Client: What is the target, and where does the binder sit?

Consultant: It is a HIT family protein from the Rhizobium/Agrobacterium group. The site is mostly loops, with some strand and helix residues, and the binder lays its first helix across it. Nothing here is measured: the structures and all effects on binding are model predictions.

Client: The target sequence is: MKFEQTIFRDDNPWFIGETRLSYLILNFDQSYLGRSILVPKNETPDLESLEEGAVGPLMLEVAQIGRHIKTEFKADRMNYASLGNVVAQLHWHLIPRYEDDLNWGAPPWPVREPRTPSDAERQSSIQRIRRVVALI

The starting binder, our first parent sequence, is: MITQTLKTEKLSVEVTVEDPELLEDMQLALQIMFMVAHAEGFETPKELLDWLEENAKFLNVVFVLEDGELRAYPKGASKDNYIRVTEIEQ

A model of the two together, with the target as the first chain:
Amino acid sequence: MKFEQTIFRDDNPWFIGETRLSYLILNFDQSYLGRSILVPKNETPDLESLEEGAVGPLMLEVAQIGRHIKTEFKADRMNYASLGNVVAQLHWHLIPRYEDDLNWGAPPWPVREPRTPSDAERQSSIQRIRRVVALI
Amino acid sequence: MITQTLKTEKLSVEVTVEDPELLEDMQLALQIMFMVAHAEGFETPKELLDWLEENAKFLNVVFVLEDGELRAYPKGASKDNYIRVTEIEQ
Repeated sequence: MKFEQTIFRDDNPWFIGETRLSYLILNFDQSYLGRSILVPKNETPDLESLEEGAVGPLMLEVAQIGRHIKTEFKADRMNYASLGNVVAQLHWHLIPRYEDDLNWGAPPWPVREPRTPSDAERQSSIQRIRRVVALI
Repeated sequence: MITQTLKTEKLSVEVTVEDPELLEDMQLALQIMFMVAHAEGFETPKELLDWLEENAKFLNVVFVLEDGELRAYPKGASKDNYIRVTEIEQ
């Protein structure tokens, strides 16, 4: 697919890397430090459209990457959201959450001002997440 | 209301989100449009529009191009939520 070949490339500054089943990019908004997007290589809008045998391995990758991000960014909890109303390719938002955030009890999306990272922060966050990508 | 702007050398890509439930996917749409414009080196919003219409049909938006400005509106949502692409003047 031309879209994938254009976006999920090492010369894209926000591309984290590729696992066996997925692509990862760092989200432009780092108001939640380390928040990332996991995009399955399957070109489908819906989780329920996947072949039954594909769901388990994919969800394992989501959990493995989420565990690494949680540990690396010292999050108290990870939030996982798969929506699709605007971007109709199956994907997960992987969002670190902290108990001392003012919006702790609420979903992540109504409260924080967006924050675009500096180039140095972006590169550092990508390297920190990329370490697990090579093992999956 | 949340706004966020990303810029290539030639294009400014800005999201405006009024409905908080749209924030996550609108931000992803912003990032996709920016990453494409960056990777392809587009100089005008029309070049980006033509590419997206051919290659990114998974974006559930309505595109409007007027006076060199491209807007993307999420289908089924208020027009207070949109992505705006303009040419950067030197």

Does Leu28→Ala, in the binder's first helix, give better affinity than the parent sequence has?

Consultant: No, poorer predicted affinity. Leucine rests against the target's Ile37, Val87 and His91, which alanine only grazes. The smaller side chain probably leaves this largely hydrophobic pocket underfilled.

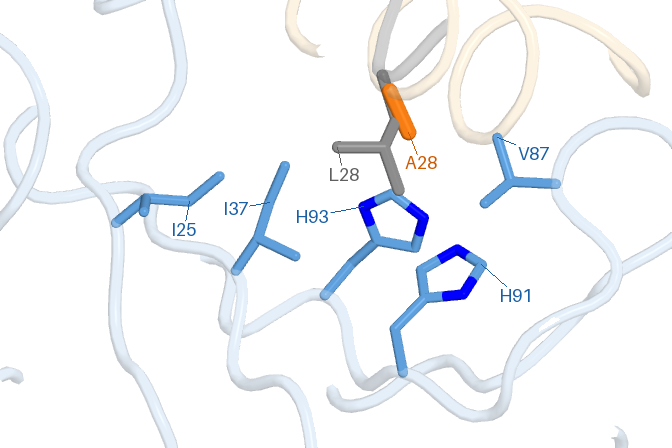
Leu28→Ala near target Ile37, Val87 and His91, with the old side chain gray, the new one orange and target residues blue. Only one of the repeated predictions is pictured each time, with dashes for its possible hydrogen bonds; only those that persist from model to model count as bonds in the text.

Client: Is complex formation favoured or disfavoured by Pro20→Gly, in the same helix?

Consultant: Neither; predicted formation is essentially unaffected. Proline leans on the target's Pro110, while glycine hardly reaches it or Trp109. That contact seems to contribute little.

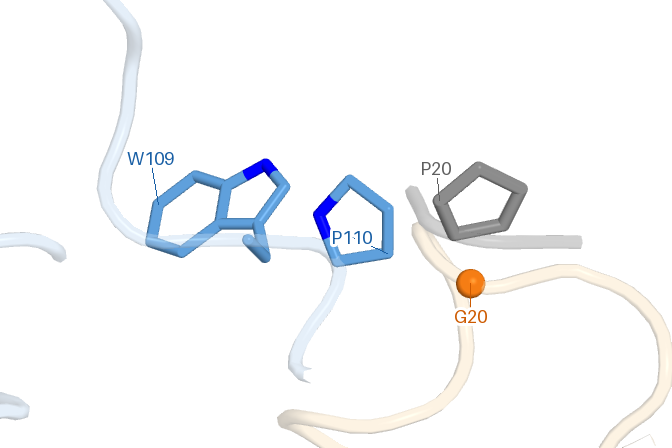
Pro20→Gly beside target Trp109 and Pro110.

Client: Is the Asn60→Val mutant, in a binder loop, an improvement for binding?

Consultant: No, it's predicted to be on par. Valine gives up asparagine's hydrogen bond to the backbone of target Asn85, but still touches target Val86 and keeps the backbone-to-backbone bond with it, which needs no polar side chain.

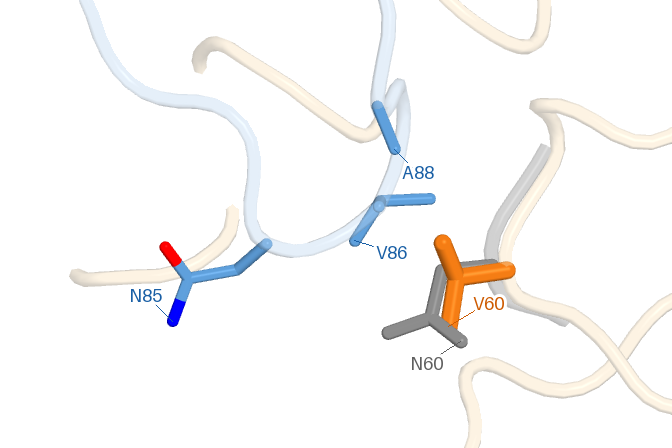
Asn60→Val with target Asn85, Val86 and Ala88.

Client: Does neighbouring Leu59→Gln give better affinity?

Consultant: No, far poorer predicted affinity. Leucine only brushes the target's Val86 and Val87, and glutamine meets Ala88 instead. Binder Asp25 loses hydrogen bonds to target Val87 and His93, and binder Met26 leaves Val86. Leucine may support the binder's own structure here, a job a polar amide would do poorly.

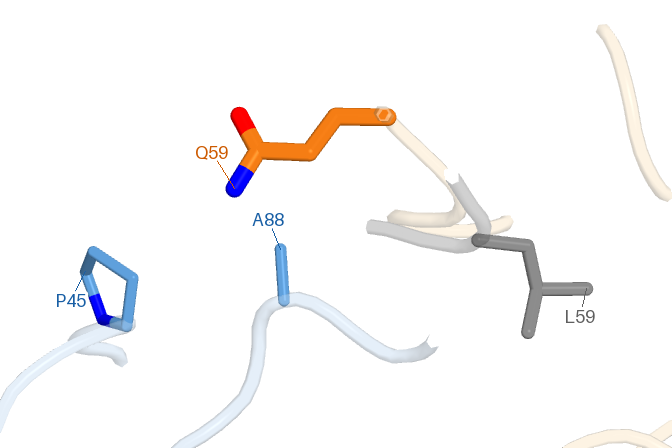
Leu59→Gln near target Pro45 and Ala88, with the old binder overlaid on the new pose.

Client: Is complex formation favoured by Leu6→Gln, in the first strand?

Consultant: It is about unchanged in the model. Both side chains lie against the target's Phe28, so that contact apparently tolerates a polar residue. Hydrogen bonds from binder Asp25 to target His93 and binder Gln27 to target Arg35 disappear without evident cost.

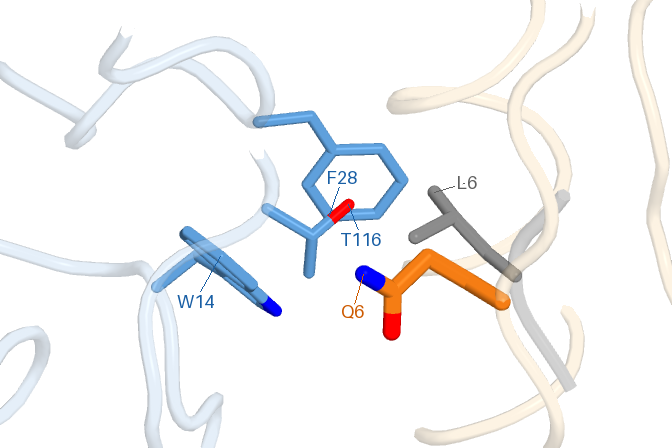
Leu6→Gln with target Trp14, Phe28 and Thr116.

Client: Is the loop mutant Phe58→Ile an improvement?

Consultant: No, it's a predicted step backward. Phenylalanine spans the target's Phe3, Val87, Ala88 and Gln89. Isoleucine keeps Phe3, Gln89 and the backbone bond to Ala88, but no longer nestles against Val87 or Ala88. The broad ring seems to cover this patch better.

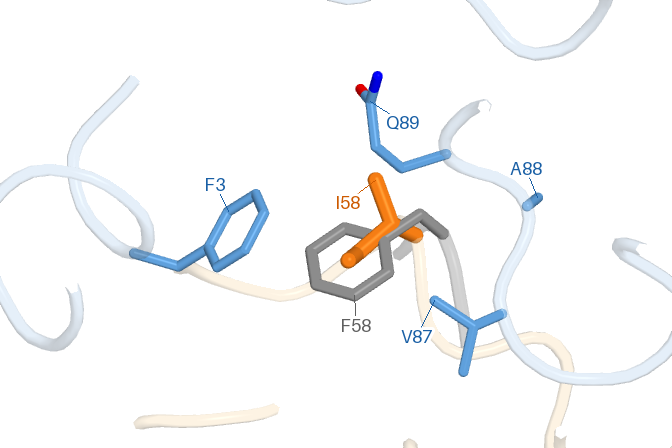
Phe58→Ile among target Phe3, Val87, Ala88 and Gln89.

Client: Does Leu28→Arg give better affinity than the parent sequence has?

Consultant: No, much poorer affinity is predicted. Arginine reaches the same target residues as leucine, Ile37, Val87 and His91, but probably pays heavily for burying a charge among them. Taken with the alanine mutant, this suggests the pocket needs both bulk and nonpolar character.

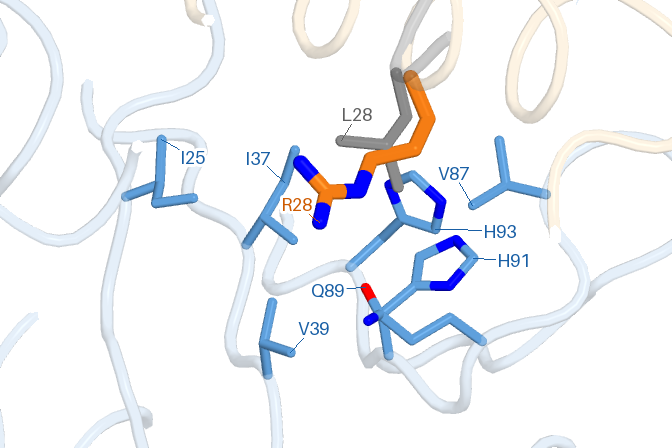
Leu28→Arg with target Ile37, Val87, His91 and His93.

Client: Is complex formation favoured or disfavoured by Asp25→Glu, in the first helix?

Consultant: Favoured, by prediction. Aspartate hydrogen-bonds to the target backbone from Gly84 through Val87, and to His91 and His93. Glutamate keeps all of this and adds contact with target Leu83. Its extra methylene may seat the carboxylate more comfortably. This mutant becomes the parent sequence.

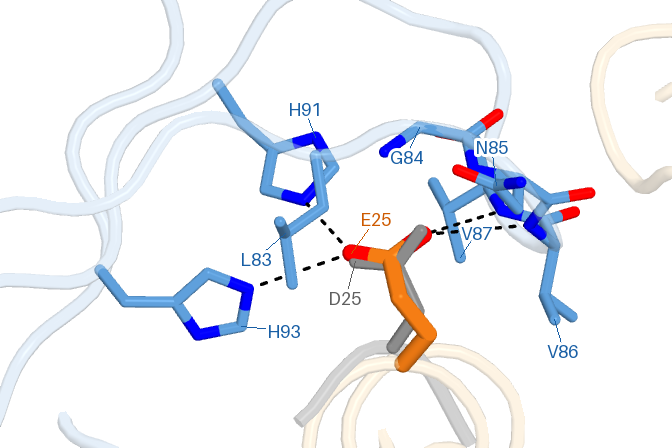
Asp25→Glu with target Leu83 through Val87, His91 and His93.

Client: Is Glu25→Arg an improvement on that new parent?

Consultant: No, it's a large step backward for predicted binding. Glutamate's whole hydrogen-bond network goes, and arginine merely skims target Val86. Backbone amides and histidines can donate hydrogen bonds to a carboxylate, whereas arginine is itself a donor, longer and oppositely charged, so it is probably excluded.

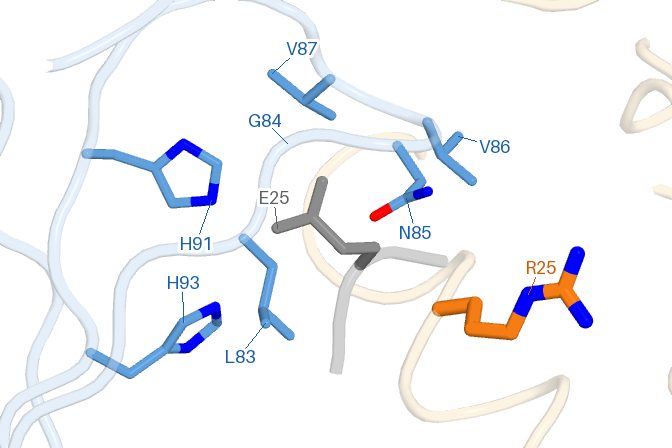
Glu25→Arg with target Leu83 through Val87, His91 and His93.

Client: Does Ala29→Arg, one helical turn along, give better affinity?

Consultant: No, far poorer predicted affinity. Alanine sits just at the edge of target Val86 and Val87. Arginine presses on Val86, while binder Glu25 loses its contact with target Leu83 and its bonds to the Gly84 and Val86 backbone. A long, charged side chain here may unsettle that neighbouring network.

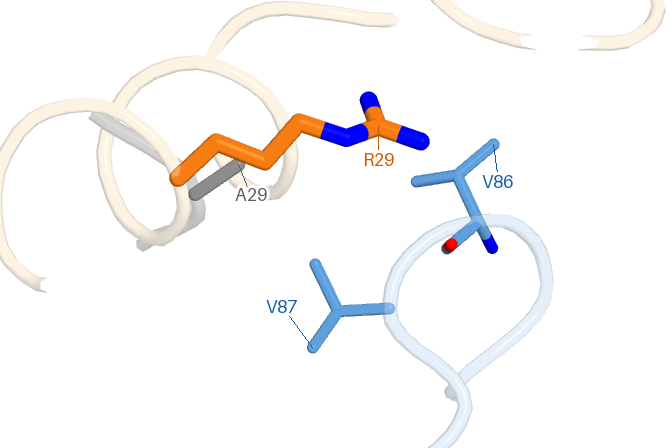
Ala29→Arg beside target Val86 and Val87.

Client: Is complex formation favoured or disfavoured by Gln27→Tyr, in the same helix?

Consultant: Disfavoured, in the model. Tyrosine keeps glutamine's contacts with the target's Phe28 and Asp29 and also reaches Pro114, but loses the hydrogen bond to Asp29. The added surface apparently fails to compensate for that polar pairing.

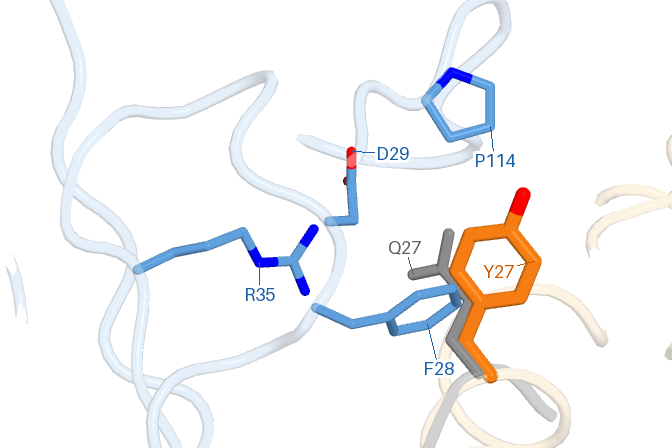
Gln27→Tyr with target Phe28, Asp29, Arg35 and Pro114.

Client: Is the Leu22→His mutant, early in that helix, an improvement?

Consultant: No, predicted binding is on par. Neither residue makes lasting contact with the target. Binder Glu25 does lose bonds to target Gly84, His91 and His93, while binder Phe34 and Met35 gain contacts with target Pro13 and Asn12. These shifts may offset one another, or individual modelled bonds may simply be variable.

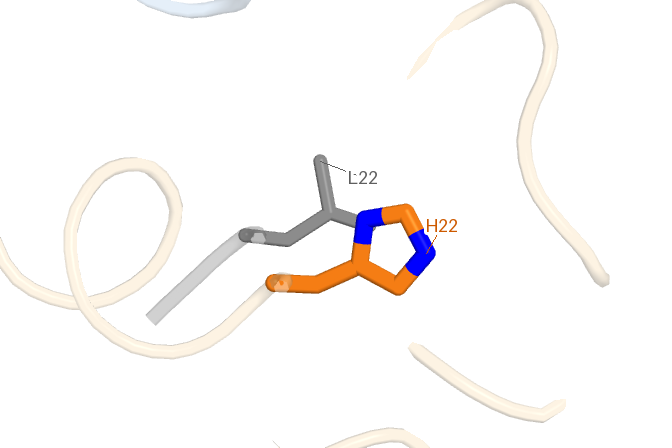
Leu22→His, with no target residue near enough to draw.

Client: Does Glu24→Ala, also in the first helix, give better affinity?

Consultant: Yes, better predicted affinity. Alanine keeps the contact with target Trp109 but gives up glutamate's salt bridge to target Arg35, so the contacts alone don't explain the gain. Perhaps the bridge does not repay the cost of stripping water from the charge, and alanine also favours helices. The parent sequence now carries Ala24 and Glu25.

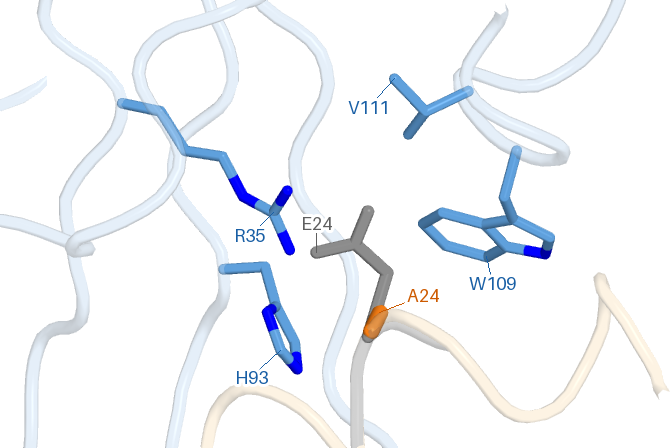
Glu24→Ala with target Arg35, His93, Trp109 and Val111.

Client: Is complex formation favoured or disfavoured by Pro74→Gly, in the fourth strand?

Consultant: Disfavoured, the prediction says. Proline only just touches target Val86, and glycine has no lasting contact. So small a loss hardly accounts for the result; glycine may instead loosen a backbone that proline holds rigid.

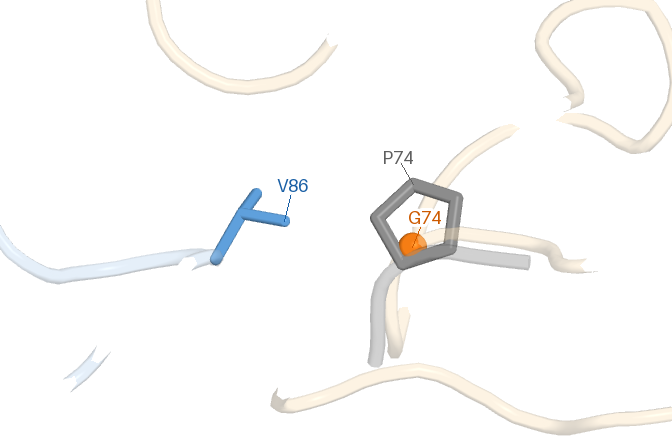
Pro74→Gly near target Val86.

Client: Is the Glu25→Met mutant an improvement?

Consultant: No, it's a predicted step backward. Methionine lies along the target's Leu83, Asn85 and Val86, but makes none of glutamate's hydrogen bonds to the backbone or histidines. Filling the space is apparently not enough, since both acids tried here can accept those bonds.

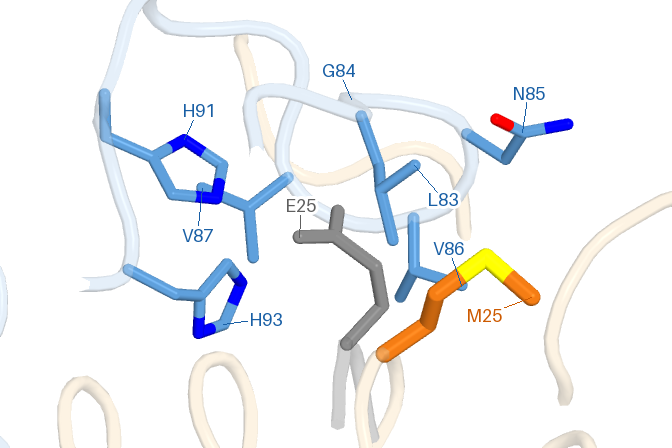
Glu25→Met with target Leu83 through Val87, His91 and His93.

Client: Does Gln4→Glu, in the first strand, give better affinity?

Consultant: No, about equal predicted affinity. Both residues touch the target's Phe28 and Pro114. Glutamate brings a negative charge close to target Asp29, but water may screen the repulsion.

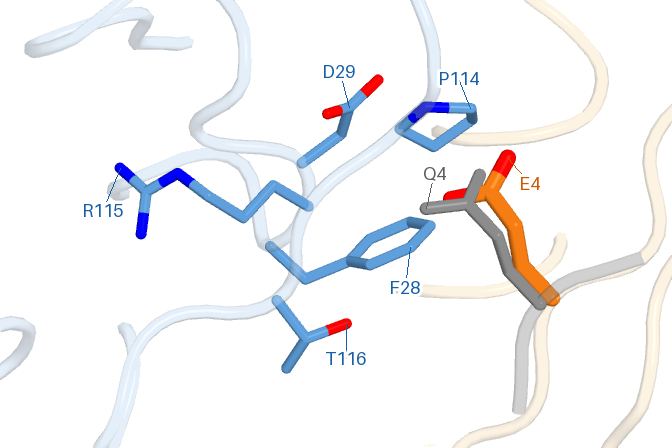
Gln4→Glu with target Phe28, Asp29 and Pro114.

Client: Is complex formation favoured or disfavoured by Ala29→Leu?

Consultant: Neither; predicted formation stays about the same. Leucine meets target Val86 more fully than alanine does, and binder Val36, Leu59 and Pro74 gain target contacts. Meanwhile, binder Met26 loses touch with Val86 and binder Glu25 loses its bond to that residue's backbone. Since leucine is tolerated, arginine's trouble here probably comes from charge or length rather than any added bulk.

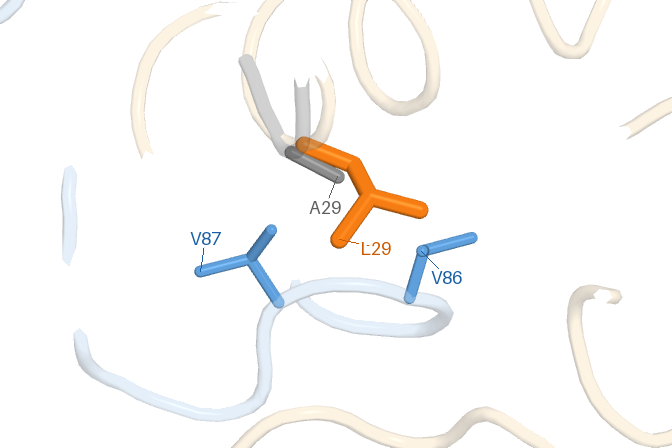
Ala29→Leu beside target Val86 and Val87.

Client: Which design comes out best overall?

Consultant: The one carrying Asp25→Glu and Glu24→Ala. It is predicted to bind better than the starting binder, with a confidently modelled interface.

Its sequence is: MITQTLKTEKLSVEVTVEDPELLAEMQLALQIMFMVAHAEGFETPKELLDWLEENAKFLNVVFVLEDGELRAYPKGASKDNYIRVTEIEQ

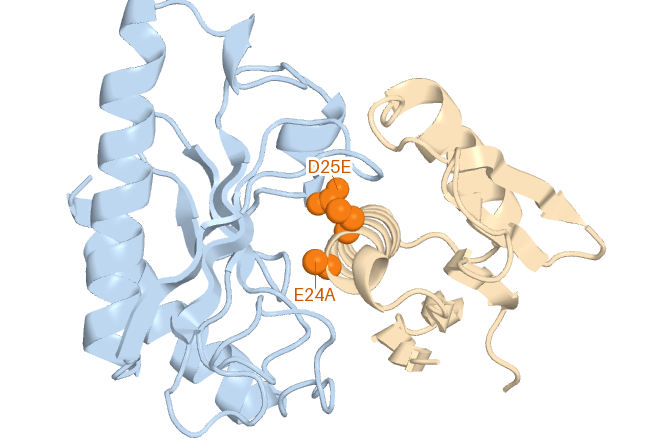
The final complex, with the target pale blue, the binder pale orange and the side chains that differ from the start as orange spheres.

Client: So what does this target want from a binder?

Consultant: The predictions favour an acid at binder position 25, glutamate over aspartate, bonding to the target's backbone around Gly84 to Val87 and to His91 and His93. They favour leucine at 28 against target Ile37 and Val87, phenylalanine at 58 beside target Phe3, glutamine at 27 pairing with target Asp29, and alanine at 24 against target Trp109. Binder Gln31, Met35 and Trp51 also make broad contact, though no edit probes them.

Binder Leu59 and Pro74 are worth keeping despite their faint contacts, while positions 4, 6, 20, 22 and 60 tolerate the edits tried, and 29 accepts alanine or leucine. Above all, the predictions argue against arginine at 25, 28 or 29 and glutamine at 59. They also discourage shrinking the side chains at 28 or 58, and trading the hydrogen bonds at 25 or 27 for hydrophobic contact.